Designing an antibody against biotin carboxyl carrier protein

The surface this antibody covers is a loop rich in proline and glycine, flanked by short strands and several charged side chains. It belongs to the biotin carboxyl carrier protein of bacterial acetyl-CoA carboxylase.

Target sequence: MKEEDLLKKLVQFMKEEGLLELEIRRWGRHIRIVRGHTKPSPTTPREEEPQELPRTEDNLYTIKAPMVGMFYRAPGPGAEPFVREGDRVRVGQTVCIIEAMKIMNEIESEVDGTIVEVLAENAQPVEYGQELFLVRLD

Starting antibody variable domains: VH: QVQLVQSGAEVKKPGASVKVSCKASGYTFTKYYINWMRQAPGQGLEWMGWIEDKSNYAKYADKFQGRVTFTLDTSISTAYMELSRLRSDDTAVYYCARVSEDSVLEIYWGQGTLVTVSS VL: DVVMTQSPLSLPVTLGQPASISCRSSQSLSDEVAEKNLHWYLQKPGQSPQLLIYKASNRASGVPDRFSGSGSGTDFTLKISRVEAEDVGVYYCMQILLMRWTFGQGTKLEIK

The predicted pose of the binder on its target:
């Protein structure tokens, strides 16, 4: 079945069951669908056991902004980003800079893993707790 | 290729302001920064700061904070640097440099603009 | 602030002889980050600066193979195996870090 057909079925299922967020980890993929106006589902799901089949949810970690400030992906103009999607990262490795109160704060990875997605945009403000990087844990 | 052409030389009196333009010719689709540097006669290169094309966010070297303003007019592919409250030690050649967001190999320098501050 | 220190600041050289310029950063970085963000520029008389060596050791397009760069950490070196008249100018190391460009003071190479 084509991926588009699968997604349509999942969205329809969510509508029928009144779900606001659905997450599936199978076939080496991680699919997360969130309907508009949503907050994460009430925690009844916090303990969900649910996605036992794929293991990607258990292996995912989000690096979050520890402060409000300007987000930078690289050491400076013309430099390659500290990390790109697909890169390995280790605990203590710098992944970005957040400029706050005129101070350049190097943000380090708290985990060993592989960068799945860069969630923040270069030279844009970020808020405390804003998701910056999605990491697949080793 | 991209070529940067800066405005002509200027002579200013102490206390005045100067606005140097830096116009890019040629097509580019990549994100970039415009960096500004200056070079006093017989002296080395001094970084003044940058402006980022997408956000129009600018960062200034501490020495120039409060006296310099960078702007971009993307409709005419032109960056500007304005330096206020000029002093004689602001006499220098001012350079713009356009650099790709993530590669120094895609860097283009303007030809420089001499600004002379004298009474 | 980060400071880049070049040595020597003045470098008179006989044509055909080797030349060496050192650059030291006041800030310690991991070797990988330091090498990726250390570059050398040459400013010939009356010209804008031009990229000579990027990422510590890679020659920019059109740069003769008599130029080589090396180093890691805080210490970097630019070498010219045989100086030619066209090599006259001021050489700058430049480091990209903390969202800034930091230039060394420059080394003026002259033919004696």
């Amino acid at each position: 079945m084509k991926e588009e057909d699968l997604l349509k079925k999942l969205v329809q299922f969510m509508k029928e069951e009144g779900l606001l967020e659905l997450e599936i980890r199978r076939w080496g993929r991680h699919i997360r669908i969130v309907r508009g106006h949503t907050k994460p589902s009430p925690t009844t799901p916090r303990e969900e056991e649910p996605q036992e089949l794929p293991r990607t949810e258990d292996n995912l970690y989000t690096i979050k902004a520890p402060m409000v400030g300007m987000f930078y992906r690289a050491p400076g103009p013309g430099a390659e980003p500290f990390v790109r999607e697909g890169d390995r990262v280790r605990v203590g490795q710098t992944v970005c800079i957040i400029e706050a109160m005129k101070i350049m704060n190097e943000i380090e990875s708290e985990v060993d893993g592989t960068i799945v997605e860069v969630l923040a945009e270069n030279a844009q403000p970020v808020e405390y707790g804003q998701e910056l990087f999605l990491v697949r844990l080793d | 290729q991209v070529q940067l052409v800066q405005s002509g030389a200027e002579v200013k009196k102490p206390g005045a302001s100067v606005k140097v333009s830096c116009k890019a010719s040629g097509y580019t689709f990549t994100k970039y920064y415009i960096n500004w540097m200056r070079q006093a006669p017989g002296q080395g290169l001094e970084w003044m700061g940058w402006i980022e094309d997408k956000s129009n966010y600018a960062k200034y070297a501490d020495k120039f904070q409060g006296r310099v303003t960078f702007t971009l007019d993307t409709s005419i592919s032109t960056a500007y640097m304005e330096l206020s409250r000029l002093r004689s030690d602001d006499t220098a050649v001012y350079y713009c440099a356009r650099v790709s967001e993530d590669s120094v190999l895609e860097i283009y320098w303007g030809q420089g603009t001499l600004v002379t501050v004298s009474s | 602030d980060v400071v880049m220190t070049q040595s020597p600041l003045s470098l008179p050289v006989t044509l055909g002889q080797p030349a060496s310029i050192s650059c030291r950063s006041s800030q310690s970085l991991s070797d990988e980050v330091a090498e990726k963000n250390l570059h050398w520029y040459l400013q010939k008389p009356g010209q804008s600066p031009q990229l000579l060596i990027y990422k510590a050791s890679n020659r920019a397009s059109g740069v003769p193979d008599r130029f080589s760069g090396s180093g890691s950490g805080t210490d970097f070196t630019l070498k010219i195996s045989r100086v030619e008249a066209e090599d006259v100018g001021v050489y700058y190391c430049m480091q990209i870090l903390l969202m800034r460009w930091t230039f060394g003071q420059g080394t003026k190479l002259e033919i004696k």

H: and L: mark the antibody's heavy and light chains, each numbered sequentially; residues without a prefix belong to the target. All structures are computed, and each outcome reflects how a predictive model rates the interface, with nothing measured. Each candidate is built from the incumbent, the best design so far, and compared with it.

1. Q: H:Lys54 forms a salt bridge with Glu121, while L:Met99 lies against Tyr72, Gly76 and Met104 and hydrogen-bonds to the Pro75 backbone. What do H:K54Y and L:M99L do?

A: The candidate scores far below the incumbent, and no reliable binding arrangement emerges. The lost charge may matter, or branched leucine may fit poorly where flexible methionine sits.

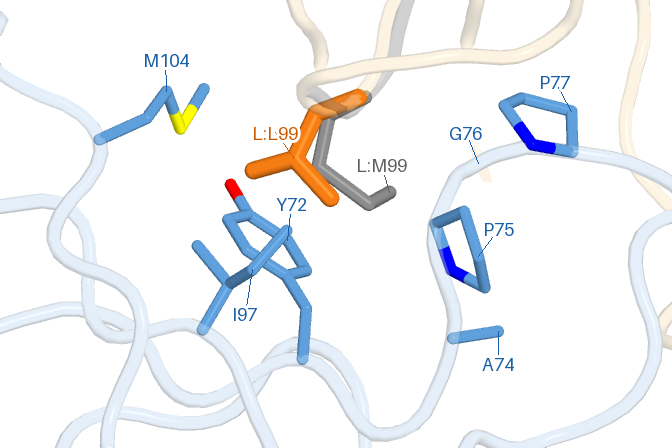
L:M99L overlaid on the earlier pose near Tyr72, Pro75 and Met104, with the old side chain gray, the new one orange and target residues blue. In every panel, a dashed line is a polar contact in that particular model; the description keeps to bonds found in a majority of the models.

2. Q: What about H:I34V with L:L98N? H:Ile34 has no lasting target contact; L:Leu98 touches Met104 and bonds backbone to backbone with Pro75.

A: The pair is predicted to be beneficial and is carried forward. L:Asn98 keeps both contacts, and H:Val34 stays off the target. Elsewhere, L:Ile96 gains contact with Gly78 and H:Tyr57 loses its hydrogen bond to Glu99. These shifts do not clearly explain the gain.

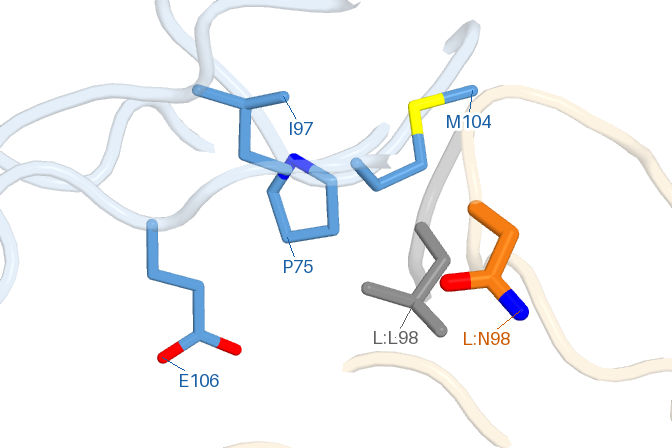
L:L98N beside Pro75 and Met104.

3. Q: H:Val104 bonds through its backbone to Gly78, and H:Leu105 makes no consistent contact. How do H:V104I and H:L105E fare?

A: This candidate scores above the incumbent and replaces it. The changed positions contact the target as before, while H:Lys59 now rests against Met104 and L:Lys55 against Glu80. The benefit may be indirect, through the shape of the antibody loop.

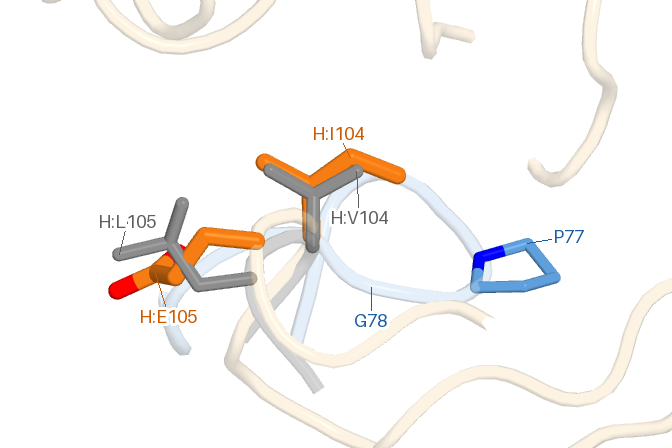
H:V104I and H:L105E with Pro77 and Gly78.

4. Q: What follows from H:D102E and H:I104P? H:Asp102 touches Pro81 and pairs with Arg84; H:Ile104 has a backbone bond to Gly78.

A: The changes are predicted to be neutral, so the incumbent stays. H:Glu102 keeps the salt bridge and adds a backbone hydrogen bond to Arg84. H:Pro104, lacking an amide hydrogen, only leans on Gly78, and H:Glu101 also loses its bond there. Gains and losses may cancel.

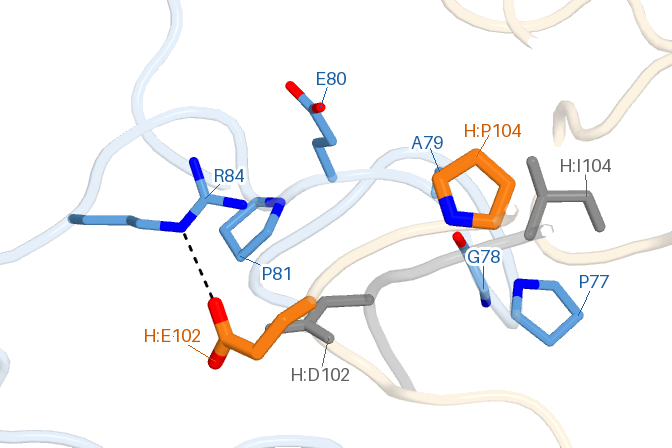
H:D102E and H:I104P near Gly78, Pro81 and Arg84.

5. Q: H:Glu52 rests against Ala123, and H:Ser103 shares a backbone bond with Gly78. Where do H:E52Y and H:S103N lead?

A: Predicted to be beneficial, both enter the incumbent. H:Tyr52 covers Asn122 as well as Ala123, and H:Asn103 keeps the backbone bond. H:Ser55 gains a hydrogen bond to Ala123, although H:Lys54 loses its salt bridge. The broad aromatic ring plausibly helps, but neither change is tested alone.

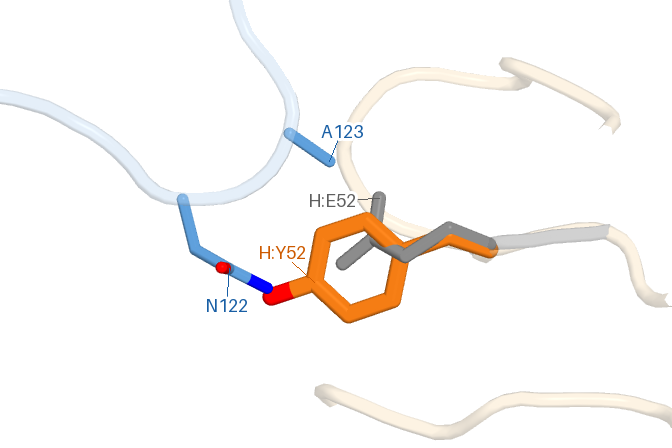
H:E52Y beside Asn122 and Ala123, with the old binder overlaid on the new pose.

6. Q: H:Glu101 bonds to the Gly78 backbone, and H:Asp102 pairs with Arg84. What happens with H:E101A and H:D102P?

A: They are predicted to be strongly deleterious, leaving the antibody's placement uncertain. Proline cannot form the salt bridge and may distort the stretch of backbone that holds Gly78, though alanine could contribute too.

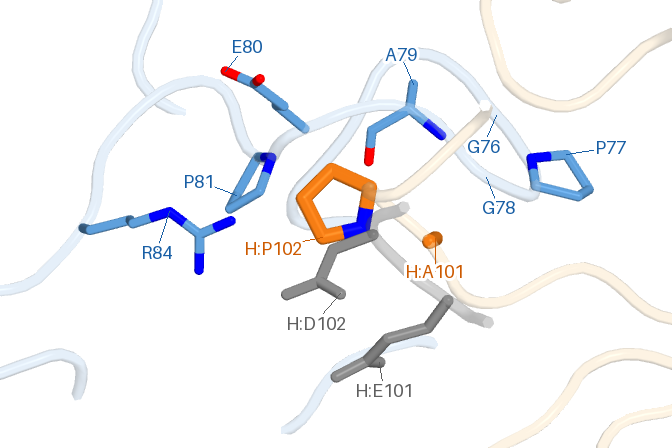
H:E101A and H:D102P overlaid on the earlier pose near Gly78 and Arg84.

7. Q: And H:Y52N with L:M99R? H:Tyr52 covers Asn122 and Ala123; L:Met99 sits among Tyr72, Pro75, Gly76 and Met104.

A: This pair scores far below the incumbent, with no dependable pose to inspect. Asparagine gives up the ring, and arginine brings charge to a largely nonpolar site. Either could be responsible, though both candidates that replace L:Met99 fare badly.

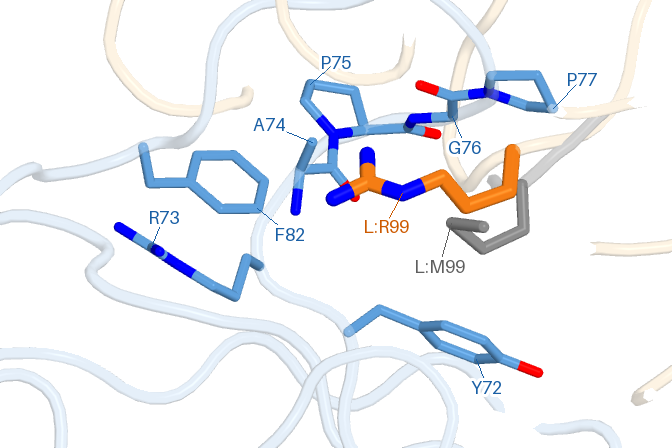
L:M99R overlaid on the earlier pose near Tyr72, Pro75 and Gly76.

8. Q: H:Tyr33 lies against Pro77 and hydrogen-bonds to Asn122, while H:Asp102 pairs with Arg84. How do H:Y33H and H:D102R compare?

A: The predicted effect is strongly deleterious. H:His33 still meets Pro77 but loses the Asn122 bond, and H:Arg102 touches Pro81 with no salt bridge. Losing both polar links, and placing a positive charge near Arg84, probably accounts for the drop.

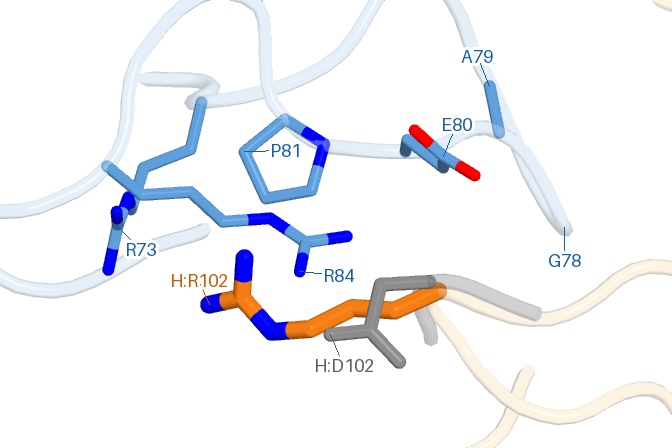
H:D102R near Pro81 and Arg84.

9. Q: What of H:Y52E and H:Y57Q, given that H:Tyr52 covers Asn122 and Ala123 and H:Tyr57 rests on Met70?

A: The candidate scores far below the incumbent and cannot be placed reliably. Earlier incumbents accommodate H:Glu52, so suspicion falls on losing the ring against Met70, or on losing both rings together.

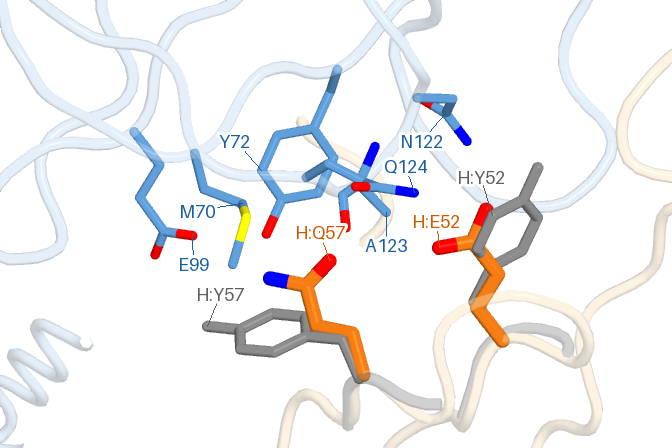
H:Y52E and H:Y57Q overlaid on the earlier pose near Met70, Asn122 and Ala123.

10. Q: H:Asn35 touches Pro77, and H:Asn103 bonds to Gly78. What do H:N35V and H:N103Q bring?

A: They score about level with the incumbent and are not kept. Both contacts persist. Valine is close to asparagine in size, and a bond made by the backbone can presumably tolerate different side chains.

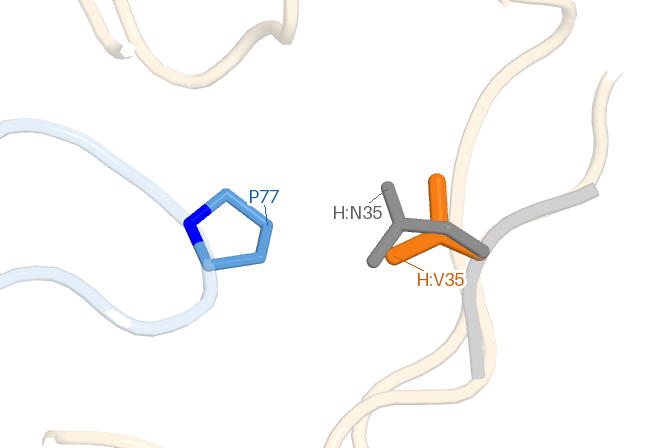
H:N35V beside Pro77.

11. Q: With H:Asn103 bonded to Gly78 and L:Leu97 only grazing Pro75, what is the effect of H:N103T and L:L97W?

A: It is predicted to be neutral, and the incumbent stands. H:Thr103 preserves the backbone bond, while L:Trp97 lies against Pro75 and Phe82. This extra nonpolar contact apparently adds little.

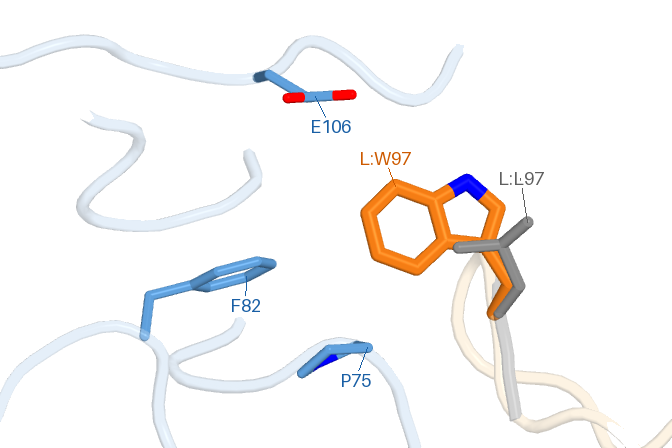
L:L97W near Pro75 and Phe82.

12. Q: H:Glu101 has a backbone bond to Gly78; L:Ser30 has no stable target contact. How do H:E101Q and L:S30P perform?

A: The candidate scores about the same as the incumbent, which remains. H:Gln101 keeps the bond and L:Pro30 stays off the target, suggesting that the charge of H:Glu101 is dispensable.

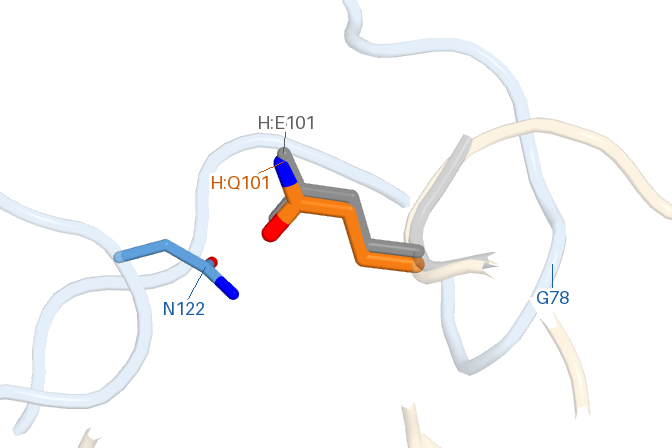
H:E101Q near Gly78 and Asn122.

13. Q: H:Ser100 bonds to the Gly78 backbone, while L:Asn98 bonds to Pro75 and touches Met104. What comes of H:S100D and L:N98G?

A: The pair scores below the incumbent. H:Asp100 only brushes Gly78; L:Gly98 keeps its bond but loses Met104. Glycine's flexibility, the reduced contact or the added negative charge could each contribute.

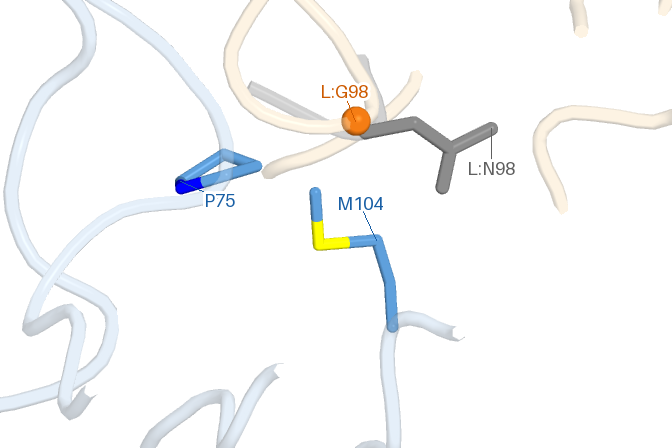
L:N98G near Pro75 and Met104.

14. Q: L:Lys55 forms a salt bridge with Glu80, and L:Leu97 skims Pro75. What do L:K55N and L:L97S do?

A: They are predicted to be neutral and are set aside. L:Asn55 loses Glu80, L:Ser97 still skims Pro75, and L:Asn98 slips off Met104. The salt bridge seems expendable, perhaps because water competes for these charges.

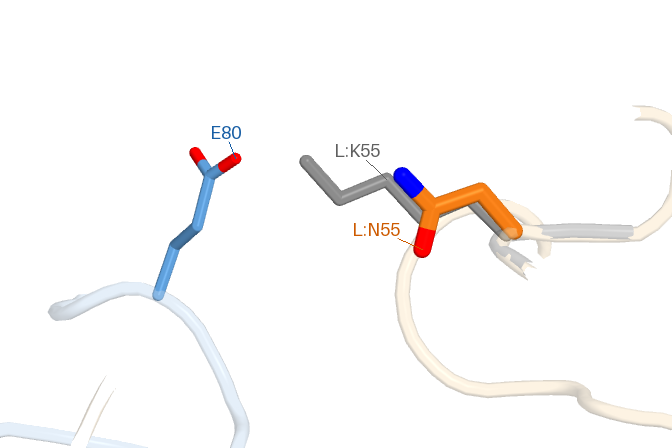
L:K55N near Glu80.

15. Q: H:Ser100 still bonds to Gly78, and L:Asn98 meets Pro75 and Met104. What about H:S100R with L:N98F?

A: This candidate scores roughly level with the incumbent and is not adopted. H:Arg100 scarcely reaches Gly78, while L:Phe98 retains both contacts. Losing the H:Ser100 bond therefore seems tolerable, which points to the aspartate or glycine itself in candidate 13.

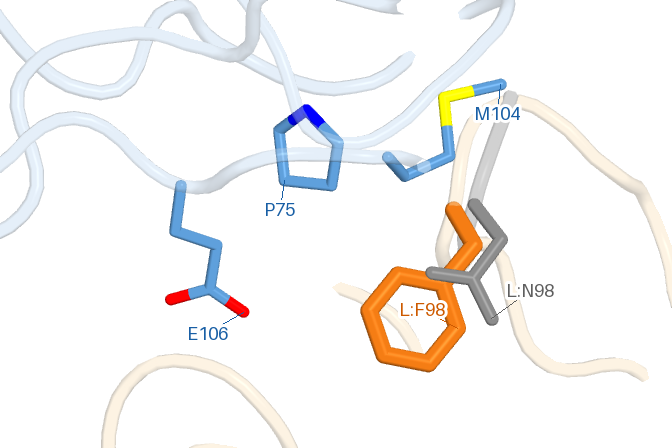
L:N98F beside Pro75 and Met104.

The best design is candidate 5, which carries H:I34V, H:E52Y, H:S103N, H:V104I, H:L105E and L:L98N. It scores far above the start, with a confidently predicted interface.

Final sequences: VH: QVQLVQSGAEVKKPGASVKVSCKASGYTFTKYYVNWMRQAPGQGLEWMGWIYDKSNYAKYADKFQGRVTFTLDTSISTAYMELSRLRSDDTAVYYCARVSEDNIEEIYWGQGTLVTVSS VL: DVVMTQSPLSLPVTLGQPASISCRSSQSLSDEVAEKNLHWYLQKPGQSPQLLIYKASNRASGVPDRFSGSGSGTDFTLKISRVEAEDVGVYYCMQILNMRWTFGQGTKLEIK

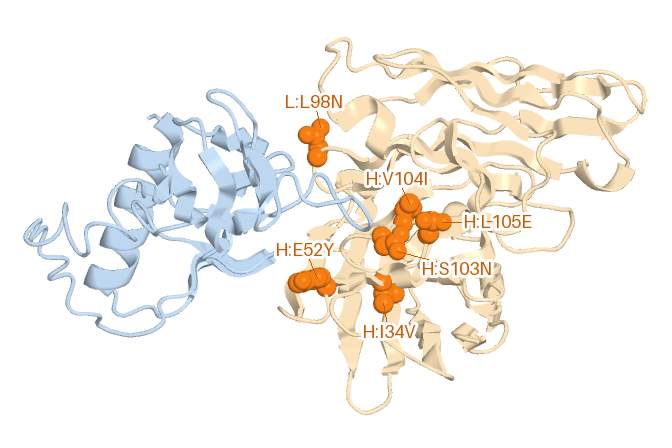
The final complex, with the target pale blue, the binder pale orange and side chains that differ from the start as orange spheres.

What does this target want from a binder? The predictions favor enclosing its Pro75 to Gly78 loop, with aromatic H:Tyr33, H:Trp50 and L:Trp101 around Pro77 and flexible, nonpolar L:Met99 against Tyr72 and Met104. Backbone bonds hold Gly78 and Pro75, leaving some freedom in the side chains of H:Glu101, H:Asn103 and L:Asn98. Beside the loop, the predictions favor the rings of H:Tyr52 over Asn122 and Ala123 and H:Tyr57 against Met70, plus an acidic residue such as H:Asp102 facing Arg84.

Added bulk at L:Leu97 and the salt bridge to Glu80 appear to matter little. Because the changes come in pairs, individual blame remains an inference, but the predictions argue against removing the interface tyrosines, replacing L:Met99, putting proline or arginine in place of H:Asp102, or combining H:S100D with L:N98G.